Client: The target is a TraB/GumN family protein from Myroides, and the site is a largely helical surface rich in leucine and methionine.

Target sequence: MRHLLFLTYFLVFNFGASSAQNTIDKSNLWEISGNGLKESSYLLGTFHLLCETDLQVSEKVLTAIEAVEQIALEVNLVDPNELLSLQDLLVSSTTLSSQLSESEQIEFRTLLQSKYGMDASDVDHMPPFLLMGMLATKNIPCAMAGYDMAILQLGLDKNKNILGLERFKDQIDLTNRIYSAKEVLAQLKEKENAAMDFESMVNAFNQEDIEALYRIVIDPKSLSSEGKRLLLDNRNRMWIEKMVHIMPTASTLFAVGAGHLAGEAGVIALLTEKGFTVQAILN

Starting minibinder, 87 residues: MRERRRLLARILRVMIDALPPDDDPDRPLYERLVFPGNLYYAVAALQAQLEEAGDPPFLAEVFSEEERERIRAEGDRLLAEIERANR

Backbone model:
């Protein structure tokens, strides 16, 4: 369960076209300053799900957490209302079977039983992306942990205020527009490439190579143009509008998935467009 | 609402079966909060909702009495920890 919910916030991935020619600094941590701010704020790229043995929070991130008054996550995970909303989000009003042709339903039922020992009728009302996350977690051979959850705990230990940039319901509603039972079936038919894509993303994150991570995330094989617009670009713009009002009131560390940082519509570019100085903090 | 609660009970059974066999209640708060509405918390909340609404015992159809007692205790502990964290 813990690992499954981490996957529901994480974007589906394939390797895409990559260019060797980029100049963006390799860092998950960026300082936001200028534009009338009294104190610096920070932008931190996170990773929702890592093997527990790979989880390390660097000294520069620890320093940034200590420096700020508050931490803003994508969703405020200590808000009781967010926790209560889970019940409304686990049951879809449409069935997975209604999204599939007759032959696809047979494939779905057969593969779900053969690969996972699961009865399709038991999951027929699950939102597609939540089921995809649950199945993906069962394929990973390690104890999973969340980098963003480690950031939350560090903030709580230091008595920082915790904010959310969006609501959990809004994230799930977006994934339901992008993913259907056809994507679950495609995942069930896949043999090997998802595990390699996961390792590539973890490697890019650990190397703080936000450009490489971004290119993996936006690969058309993984994420449609509509998916990129809804799950990345539009969310980034909405976050920016909140961030520009938050930062003047209190120094803040904004912790969002690292795939949101780079690119023309990435958080770094959008903050720069708003007139902020956004500089990498290197090791 | 009643049918939705019945479906939720079945989905929670499936998701809990996907968890590692032993959940350690002494784990740090963030590990238990990492999954908003920890499955145990979600079952405990559903049990309270079913009792308040006077609904059939859908959770008893998929969880043993021992499991439900354990899950309720864990959900209560998580809520208390969330309250302390927000102070």
């Amino acid at each position: 369960m813990r690992h499954l919910l981490f996957l529901t916030y994480f974007l589906v991935f394939n390797f895409g076209a990559s260019s060797a020619q980029n100049t963006i600094d390799k860092s998950n941590l960026w300082e936001i300053s200028g534009n009338g701010l009294k104190e610096s704020s920070y932008l931190l790229g996170t990773f929702h799900l890592l093997c527990e043995t790979d989880l390390q929070v660097s000294e520069k991130v620890l320093t940034a957490i200590e420096a700020v008054e508050q931490i803003a996550l994508e969703v405020n995970l200590v808000d009781p209302n967010e926790l209560l909303s889970l019940q409304d989000l686990l049951v879809s009003s449409t069935t997975l079977s209604s999204q599939l042709s007759e032959s696809e339903q047979i494939e779905f039922r057969t593969l779900l039983q053969s690969k996972y020992g699961m009865d399709a009728s038991d999951v027929d009302h699950m939102p597609p992306f939540l089921l995809m996350g649950m199945l993906a977690t069962k394929n990973i051979p390690c104890a999973m942990a969340g980098y963003d959850m480690a950031i939350l705990q560090l903030g709580l230990d230091k008595n920082k205020n915790i904010l959310g940039l969006e609501r959990f319901k809004d994230q799930i509603d977006l994934t339901n527009r992008i993913y259907s039972a056809k994507e679950v079936l495609a995942q069930l038919k896949e043999k090997e490439n998802a595990a390699m894509d996961f390792e590539s993303m973890v490697n890019a994150f650990n190397q703080e190579d936000i450009e490489a991570l971004y290119r993996i995330v936006i690969d058309p094989k993984s994420l449609s143009s509509e998916g990129k617009r809804l799950l990345l670009d539009n969310r980034n713009r909405m976050w920016i509008e909140k961030m520009v009002h938050i930062m003047p009131t209190a120094s803040t560390l904004f912790a969002v998935g690292a795939g949101h940082l780079a690119g023309e519509a990435g958080v770094i570019a959008l903050l720069t467009e708003k007139g902020f100085t956004v500089q990498a903090i290197l090791n | 609402m009643r049918e939705r609660r019945r479906l939720l009970a079945r989905i929670l059974r499936v998701m809990i079966d996907a968890l590692p066999p032993d959940d350690d209640p002494d784990r740090p708060l963030y590990e238990r909060l990492v999954f908003p509405g920890n499955l145990y918390y979600a079952v405990a909340a559903l049990q309270a909702q079913l009792e308040e609404a006077g609904d059939p015992p859908f959770l008893a159809e998929v969880f043993s009495e021992e499991e439900r007692e354990r899950i309720r205790a864990e959900g209560d502990r998580l809520l208390a920890e969330i309250e302390r964290a927000n102070r």

How do they meet?

Consultant: The binder's first helix lies across target Leu90, Val91, Met126 and Met134, a loop reaches target Met149, and helices 2 and 4 meet target Leu83. All structures and binding outcomes here are computed predictions, not measurements.

Client: The first design changes Asp23 to Leu in a loop and Phe35 to Gly in helix 2. Neither original residue touches the target steadily. What happens?

Consultant: Predicted affinity holds level. Neither new residue finds a steady contact, though binder Leu29 gains a backbone hydrogen bond to target Gln153. The starting design remains the parent sequence.

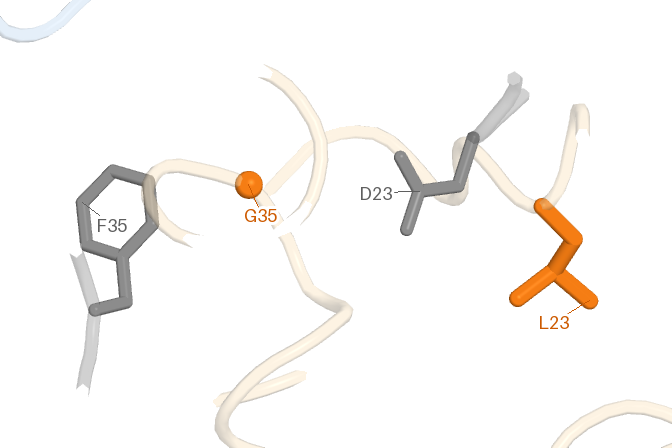
Phe35 to Gly and Asp23 to Leu, with old side chains gray and new ones orange; target residues, blue in close-ups, are too distant to appear here. Dashes in these pictures mark polar contacts in a single prediction; the discussion ignores those that don't recur across predictions.

Client: What about Val34 to Ser, in the loop against target Met149?

Consultant: It comes out ahead in the prediction and becomes the parent sequence. The binder shifts: Ser34 meets target Leu49, Phe35 reaches target Leu77 and Met149, and Leu39 meets target Leu86. A smaller side chain may let these hydrophobic neighbors settle in.

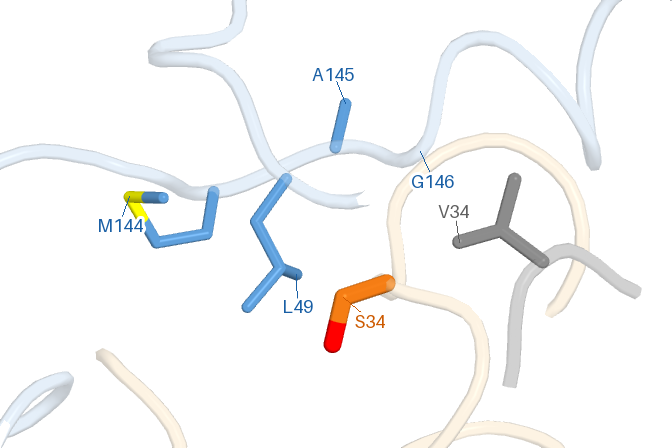
Val34 to Ser, with target Leu49, Met144, Ala145 and Gly146.

Client: And Pro20 to Leu, a loop position with no steady contact?

Consultant: Predicted affinity falls sharply, and the binder can no longer be placed reliably. Contacts don't explain this; proline's rigidity may shape the loop.

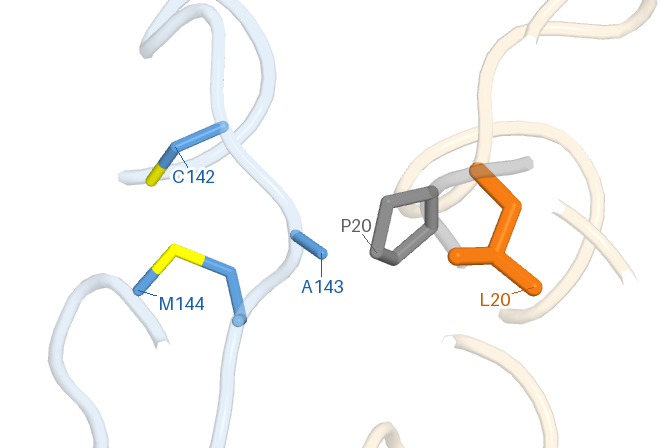
Pro20 to Leu, near target Cys142, Ala143 and Met144.

Client: Next come Arg4 to Gln and Leu19 to Tyr. In helix 1, Arg4 hydrogen-bonds to the backbone of target Asp88 and Val91; loop residue Leu19 has no steady partner.

Consultant: The pair is computed to be unfavorable. Gln4 still touches target Val91 but loses those bonds, while Tyr19 reaches target Phe6, Met134 and Thr137. The binder shifts, taking Phe35 off target Leu77, Met149 and Phe168. These losses may outweigh the gains, but neither replacement can be blamed alone.

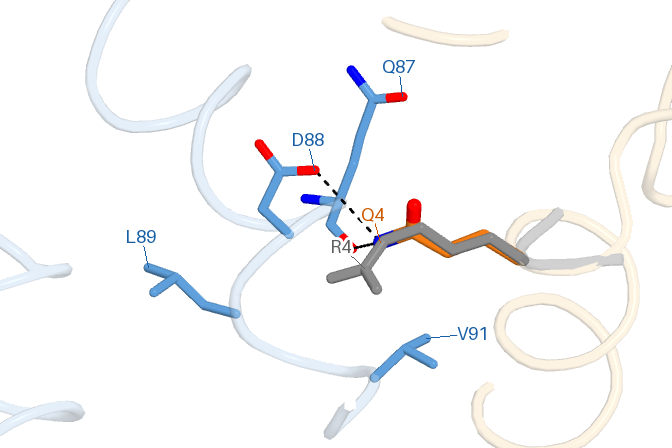
Arg4 to Gln, beside target Gln87, Asp88 and Val91.

Client: How does Tyr40 to Met fare, where helix 2 rests on target Leu90?

Consultant: The prediction is essentially unchanged. Methionine covers the same leucine, so the ring seems dispensable. The parent sequence keeps Tyr40.

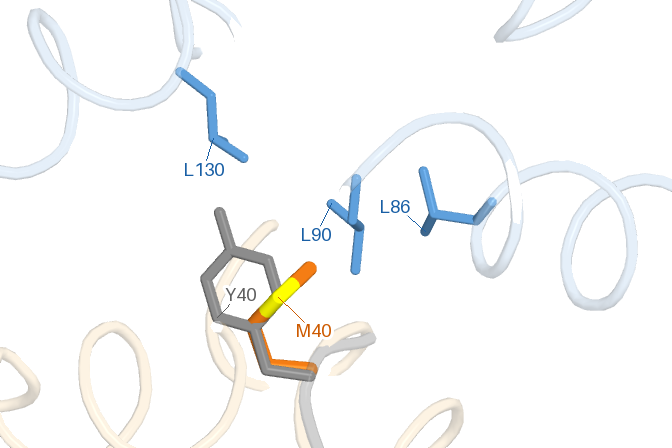
Tyr40 to Met, with target Leu86, Leu90 and Leu130.

Client: Loop residue Arg27 forms a salt bridge with target Glu52. What does Arg27 to Phe do?

Consultant: It comes out behind in the prediction. Phe27 touches target Ala143, and binder Ile82 loses target Pro80. The nonpolar contact probably cannot repay the lost charge pairing.

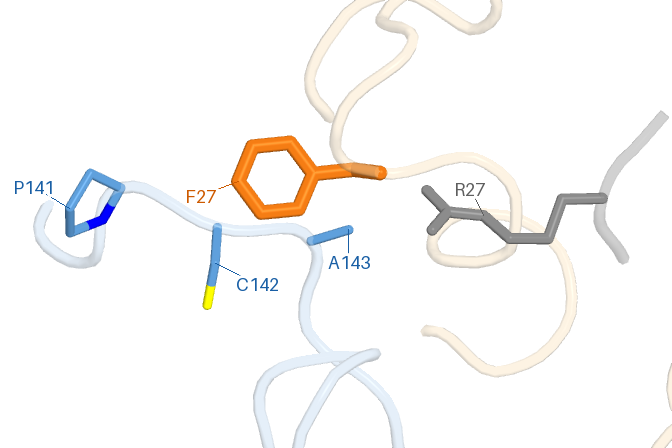
Arg27 to Phe, near target Pro141, Cys142 and Ala143.

Client: And Arg4 to His, back at the arginine that bonds to the target backbone?

Consultant: Predicted affinity stays about the same, and Arg4 is retained. Histidine lies against target Asp88 and Val91 and hydrogen-bonds to the backbone of target Gln87, perhaps a fair substitute for arginine's bonds.

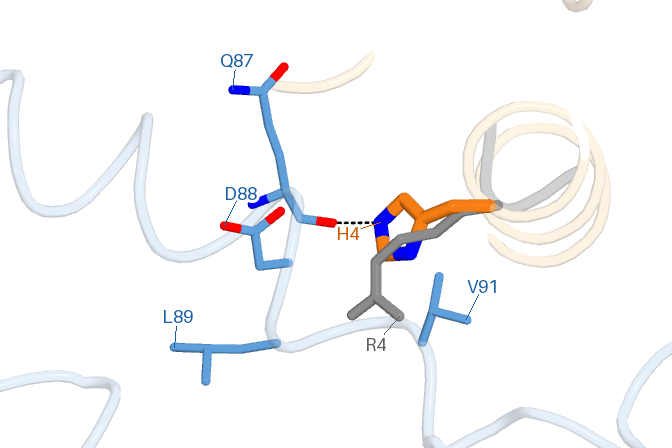
Arg4 to His, beside target Gln87, Asp88 and Val91.

Client: What of Asp17 to Ser with Leu79 to Phe? Asp17 in helix 1 has no steady contact, and Leu79 in helix 4 grazes target Leu83.

Consultant: Together they are computed to be neutral, and neither is kept. Ser17 finds no partner and Phe79 still only grazes that leucine, which may be why little changes.

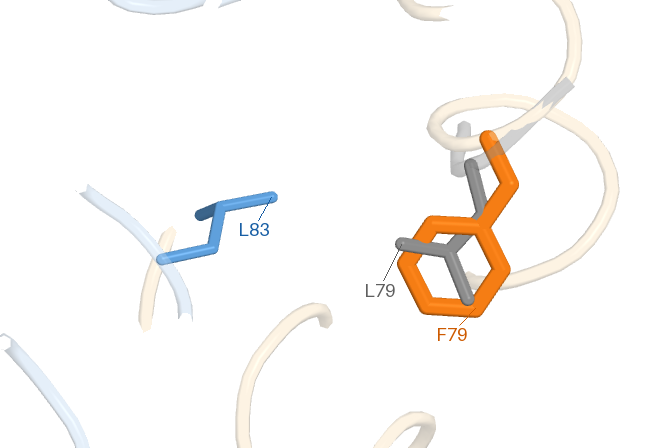
Leu79 to Phe, with target Leu83.

Client: Val14 in helix 1 sits against target Asp122, Val123 and Met134. How about Val14 to Phe?

Consultant: That design comes out far behind in the prediction. The ring reaches target Met118 and Met126, but the binder moves: Met15 loses target Met126, Ala18 loses target Met134, and Phe35 loses target Leu77. The bulk likely pries the helix out of its fit.

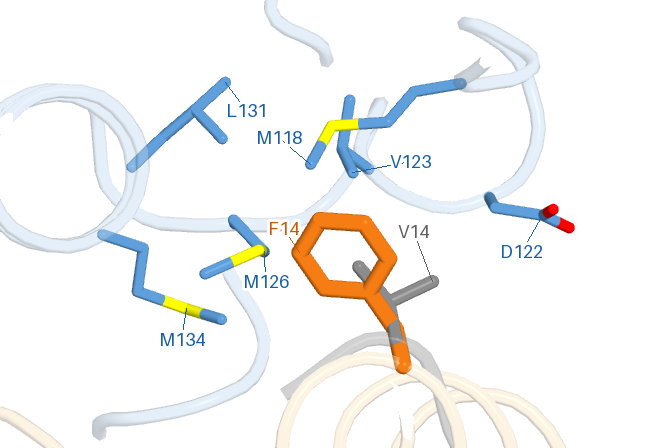
Val14 to Phe, among target Met118, Val123, Met126 and Met134.

Client: And Val43 to Lys, where helix 2 meets target Leu86 and Gln87?

Consultant: Predicted affinity falls. Lysine keeps only the leucine contact, and binder Phe35 loses target Met149. A charge probably sits poorly on this mostly nonpolar patch.

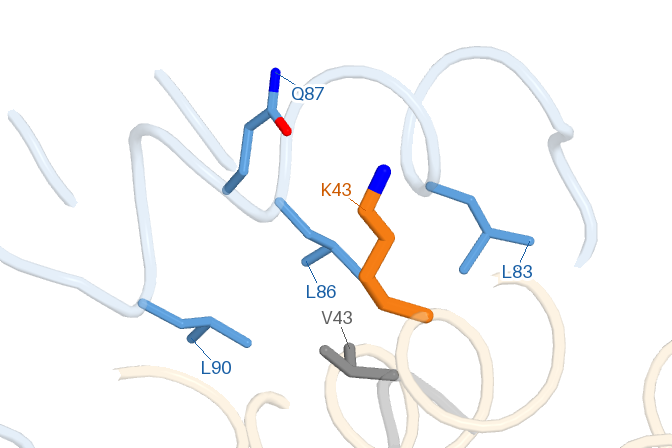
Val43 to Lys, with target Leu83, Leu86, Gln87 and Leu90.

Client: Loop residue Leu33 brushes target Met144 and Met149. Does Leu33 to Tyr matter?

Consultant: The prediction hardly moves, so leucine stays. Tyrosine only skims target Met144, apparently adding little, and binder Gln47 loses its hydrogen bond to target Gln87.

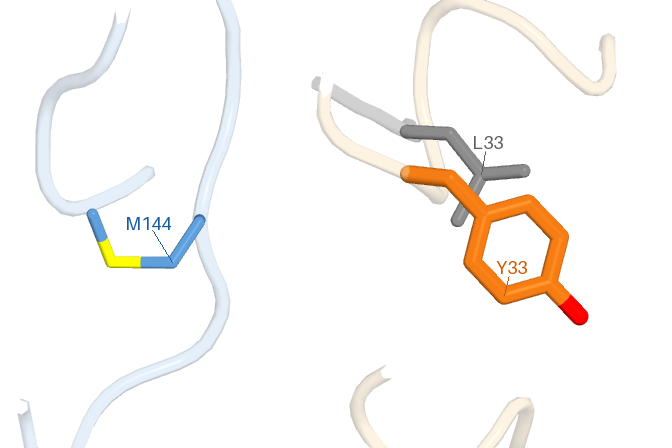
Leu33 to Tyr, near target Met144.

Client: What about Phe35 to Ala? That ring now lies against target Leu77, Met149 and Phe168.

Consultant: The replacement is computed to be unfavorable. Alanine scarcely reaches target Leu49, and binder Ala42 loses target Leu83. The ring seems to matter once it occupies this hydrophobic patch; in the first design, which removes it without predicted cost, it has no steady contact to lose.

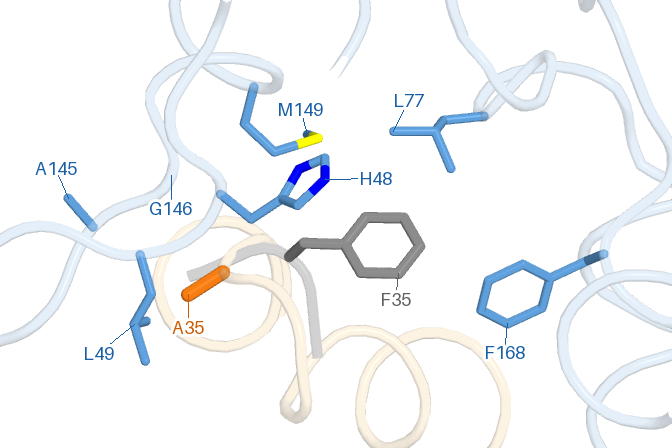
Phe35 to Ala, with target Leu49, Leu77, Met149 and Phe168.

Client: And Ser34 to Gly, at the serine touching target Leu49?

Consultant: It draws level in the prediction, and serine stays. The leucine contact weakens, the binder shifts, and Phe35 leaves target Leu77 and Met149. The contacts don't explain why that loss is tolerated here.

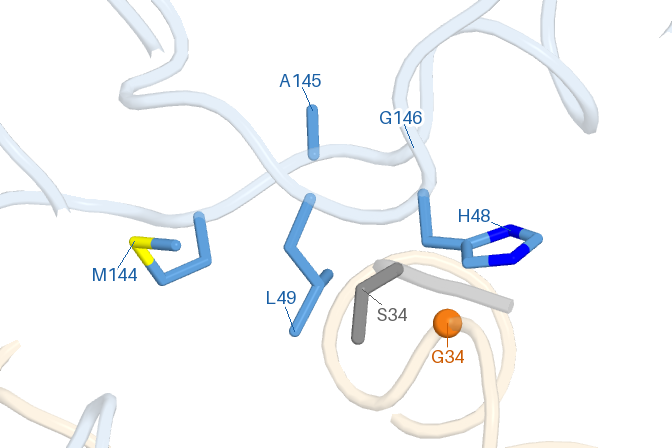
Ser34 to Gly, near target His48, Leu49 and Met144.

Client: How about Leu33 to Thr, again at the leucine brushing target Met144 and Met149?

Consultant: Predicted affinity is much the same, leaving the parent sequence as it is. Like tyrosine, threonine just skims target Met144, suggesting a tolerant edge position.

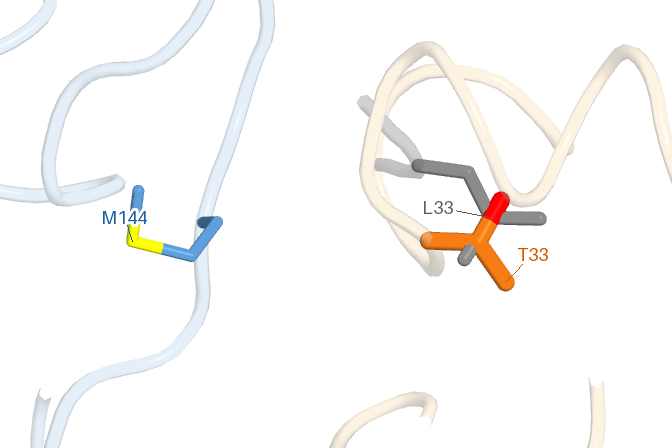
Leu33 to Thr, near target Met144.

Client: What does Leu79 to Trp do, where helix 4 grazes target Leu83?

Consultant: Predicted affinity rises, and Trp79 joins Ser34 in the parent sequence. Tryptophan rests on target Pro80, perhaps spanning a gap that leucine and phenylalanine cannot. Contacts elsewhere rearrange too: binder Phe35 gains target Leu130, while binder Ile11 loses target Val91 and His125.

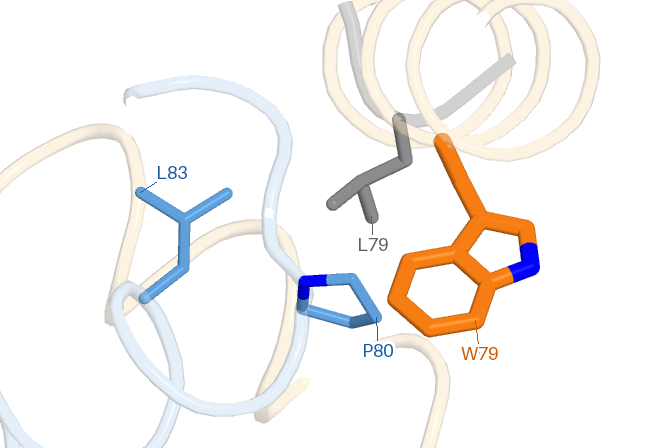
Leu79 to Trp, with target Pro80 and Leu83.

Client: Next are Phe35 to Ile and Ile82 to Phe. Phe35 now touches target Leu49 and Leu130; Ile82 in helix 4 touches target Val78, Pro80 and Leu83.

Consultant: They are computed to be strongly unfavorable. The binder shifts, Ile35 keeps only target Leu49, and Phe82 trades target Leu83 for Asp79. Both positions remain hydrophobic, so shape is the likely problem, though either replacement could be responsible.

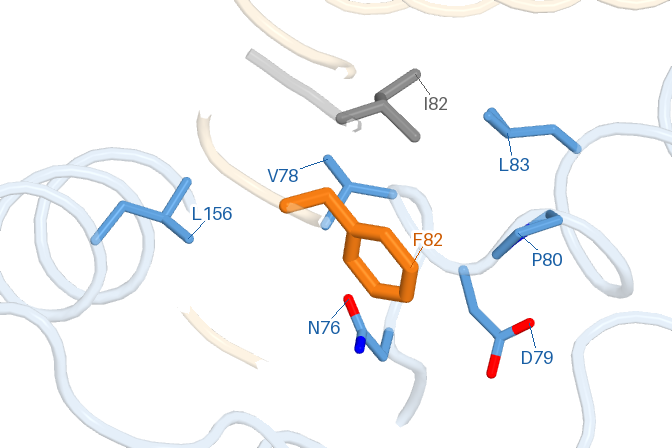
Ile82 to Phe, with target Val78, Asp79, Pro80 and Leu83.

Client: And Leu19 to Tyr with Tyr40 to Met? Leu19 has no steady partner, while Tyr40 now touches target Leu90, Met126 and Leu130 and hydrogen-bonds to the backbone of that Leu90.

Consultant: The pair comes out ahead in the prediction, and both are kept. Tyr19 lies against target Met134 and Thr137, hydrogen-bonding to the methionine's backbone, and Met40 keeps only target Leu90. The binder shifts, and Ile11 regains target Val91 and His125. Since Met40 alone is neutral in an earlier parent sequence, Tyr19 plausibly supplies the gain, but no design isolates it.

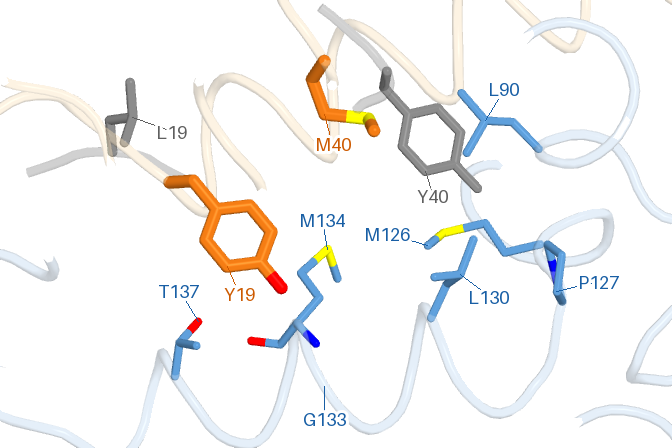
Leu19 to Tyr and Tyr40 to Met, with target Leu90, Met126, Met134 and Thr137.

Client: Which design is best overall?

Consultant: That one, which comes out far ahead of the start in the prediction, with a confidently modelled interface. It carries Val34 to Ser, Leu79 to Trp, Leu19 to Tyr and Tyr40 to Met.

Final sequence: MRERRRLLARILRVMIDAYPPDDDPDRPLYERLSFPGNLMYAVAALQAQLEEAGDPPFLAEVFSEEERERIRAEGDRLWAEIERANR

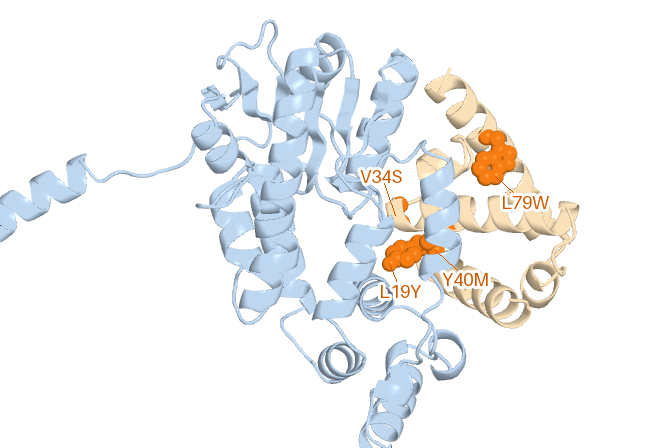
The final complex, with the target pale blue, the binder pale orange and the changed side chains as orange spheres.

Client: So what does this target want from a binder?

Consultant: The predictions favor a closely fitted hydrophobic face with polar contacts around it. In helix 1, that means nonpolar side chains at 7, 8, 11 and 15, a compact one at 14, and arginine or histidine at 4 to bond to the target backbone. They favor a small residue at 34, phenylalanine at 35 against target Leu77, Met149 and Phe168, and valine at 43. In helix 4, Trp79 and Ile82 cover the patch formed by target Val78, Pro80 and Leu83. Tyr19, reaching target Met134, is favored together with binder Met40.

They argue against a bulky ring at binder position 14, lysine at 43, trimming Phe35 once it is engaged, combining Ile35 with Phe82, and trading Pro20 or Arg27 for a large hydrophobic residue.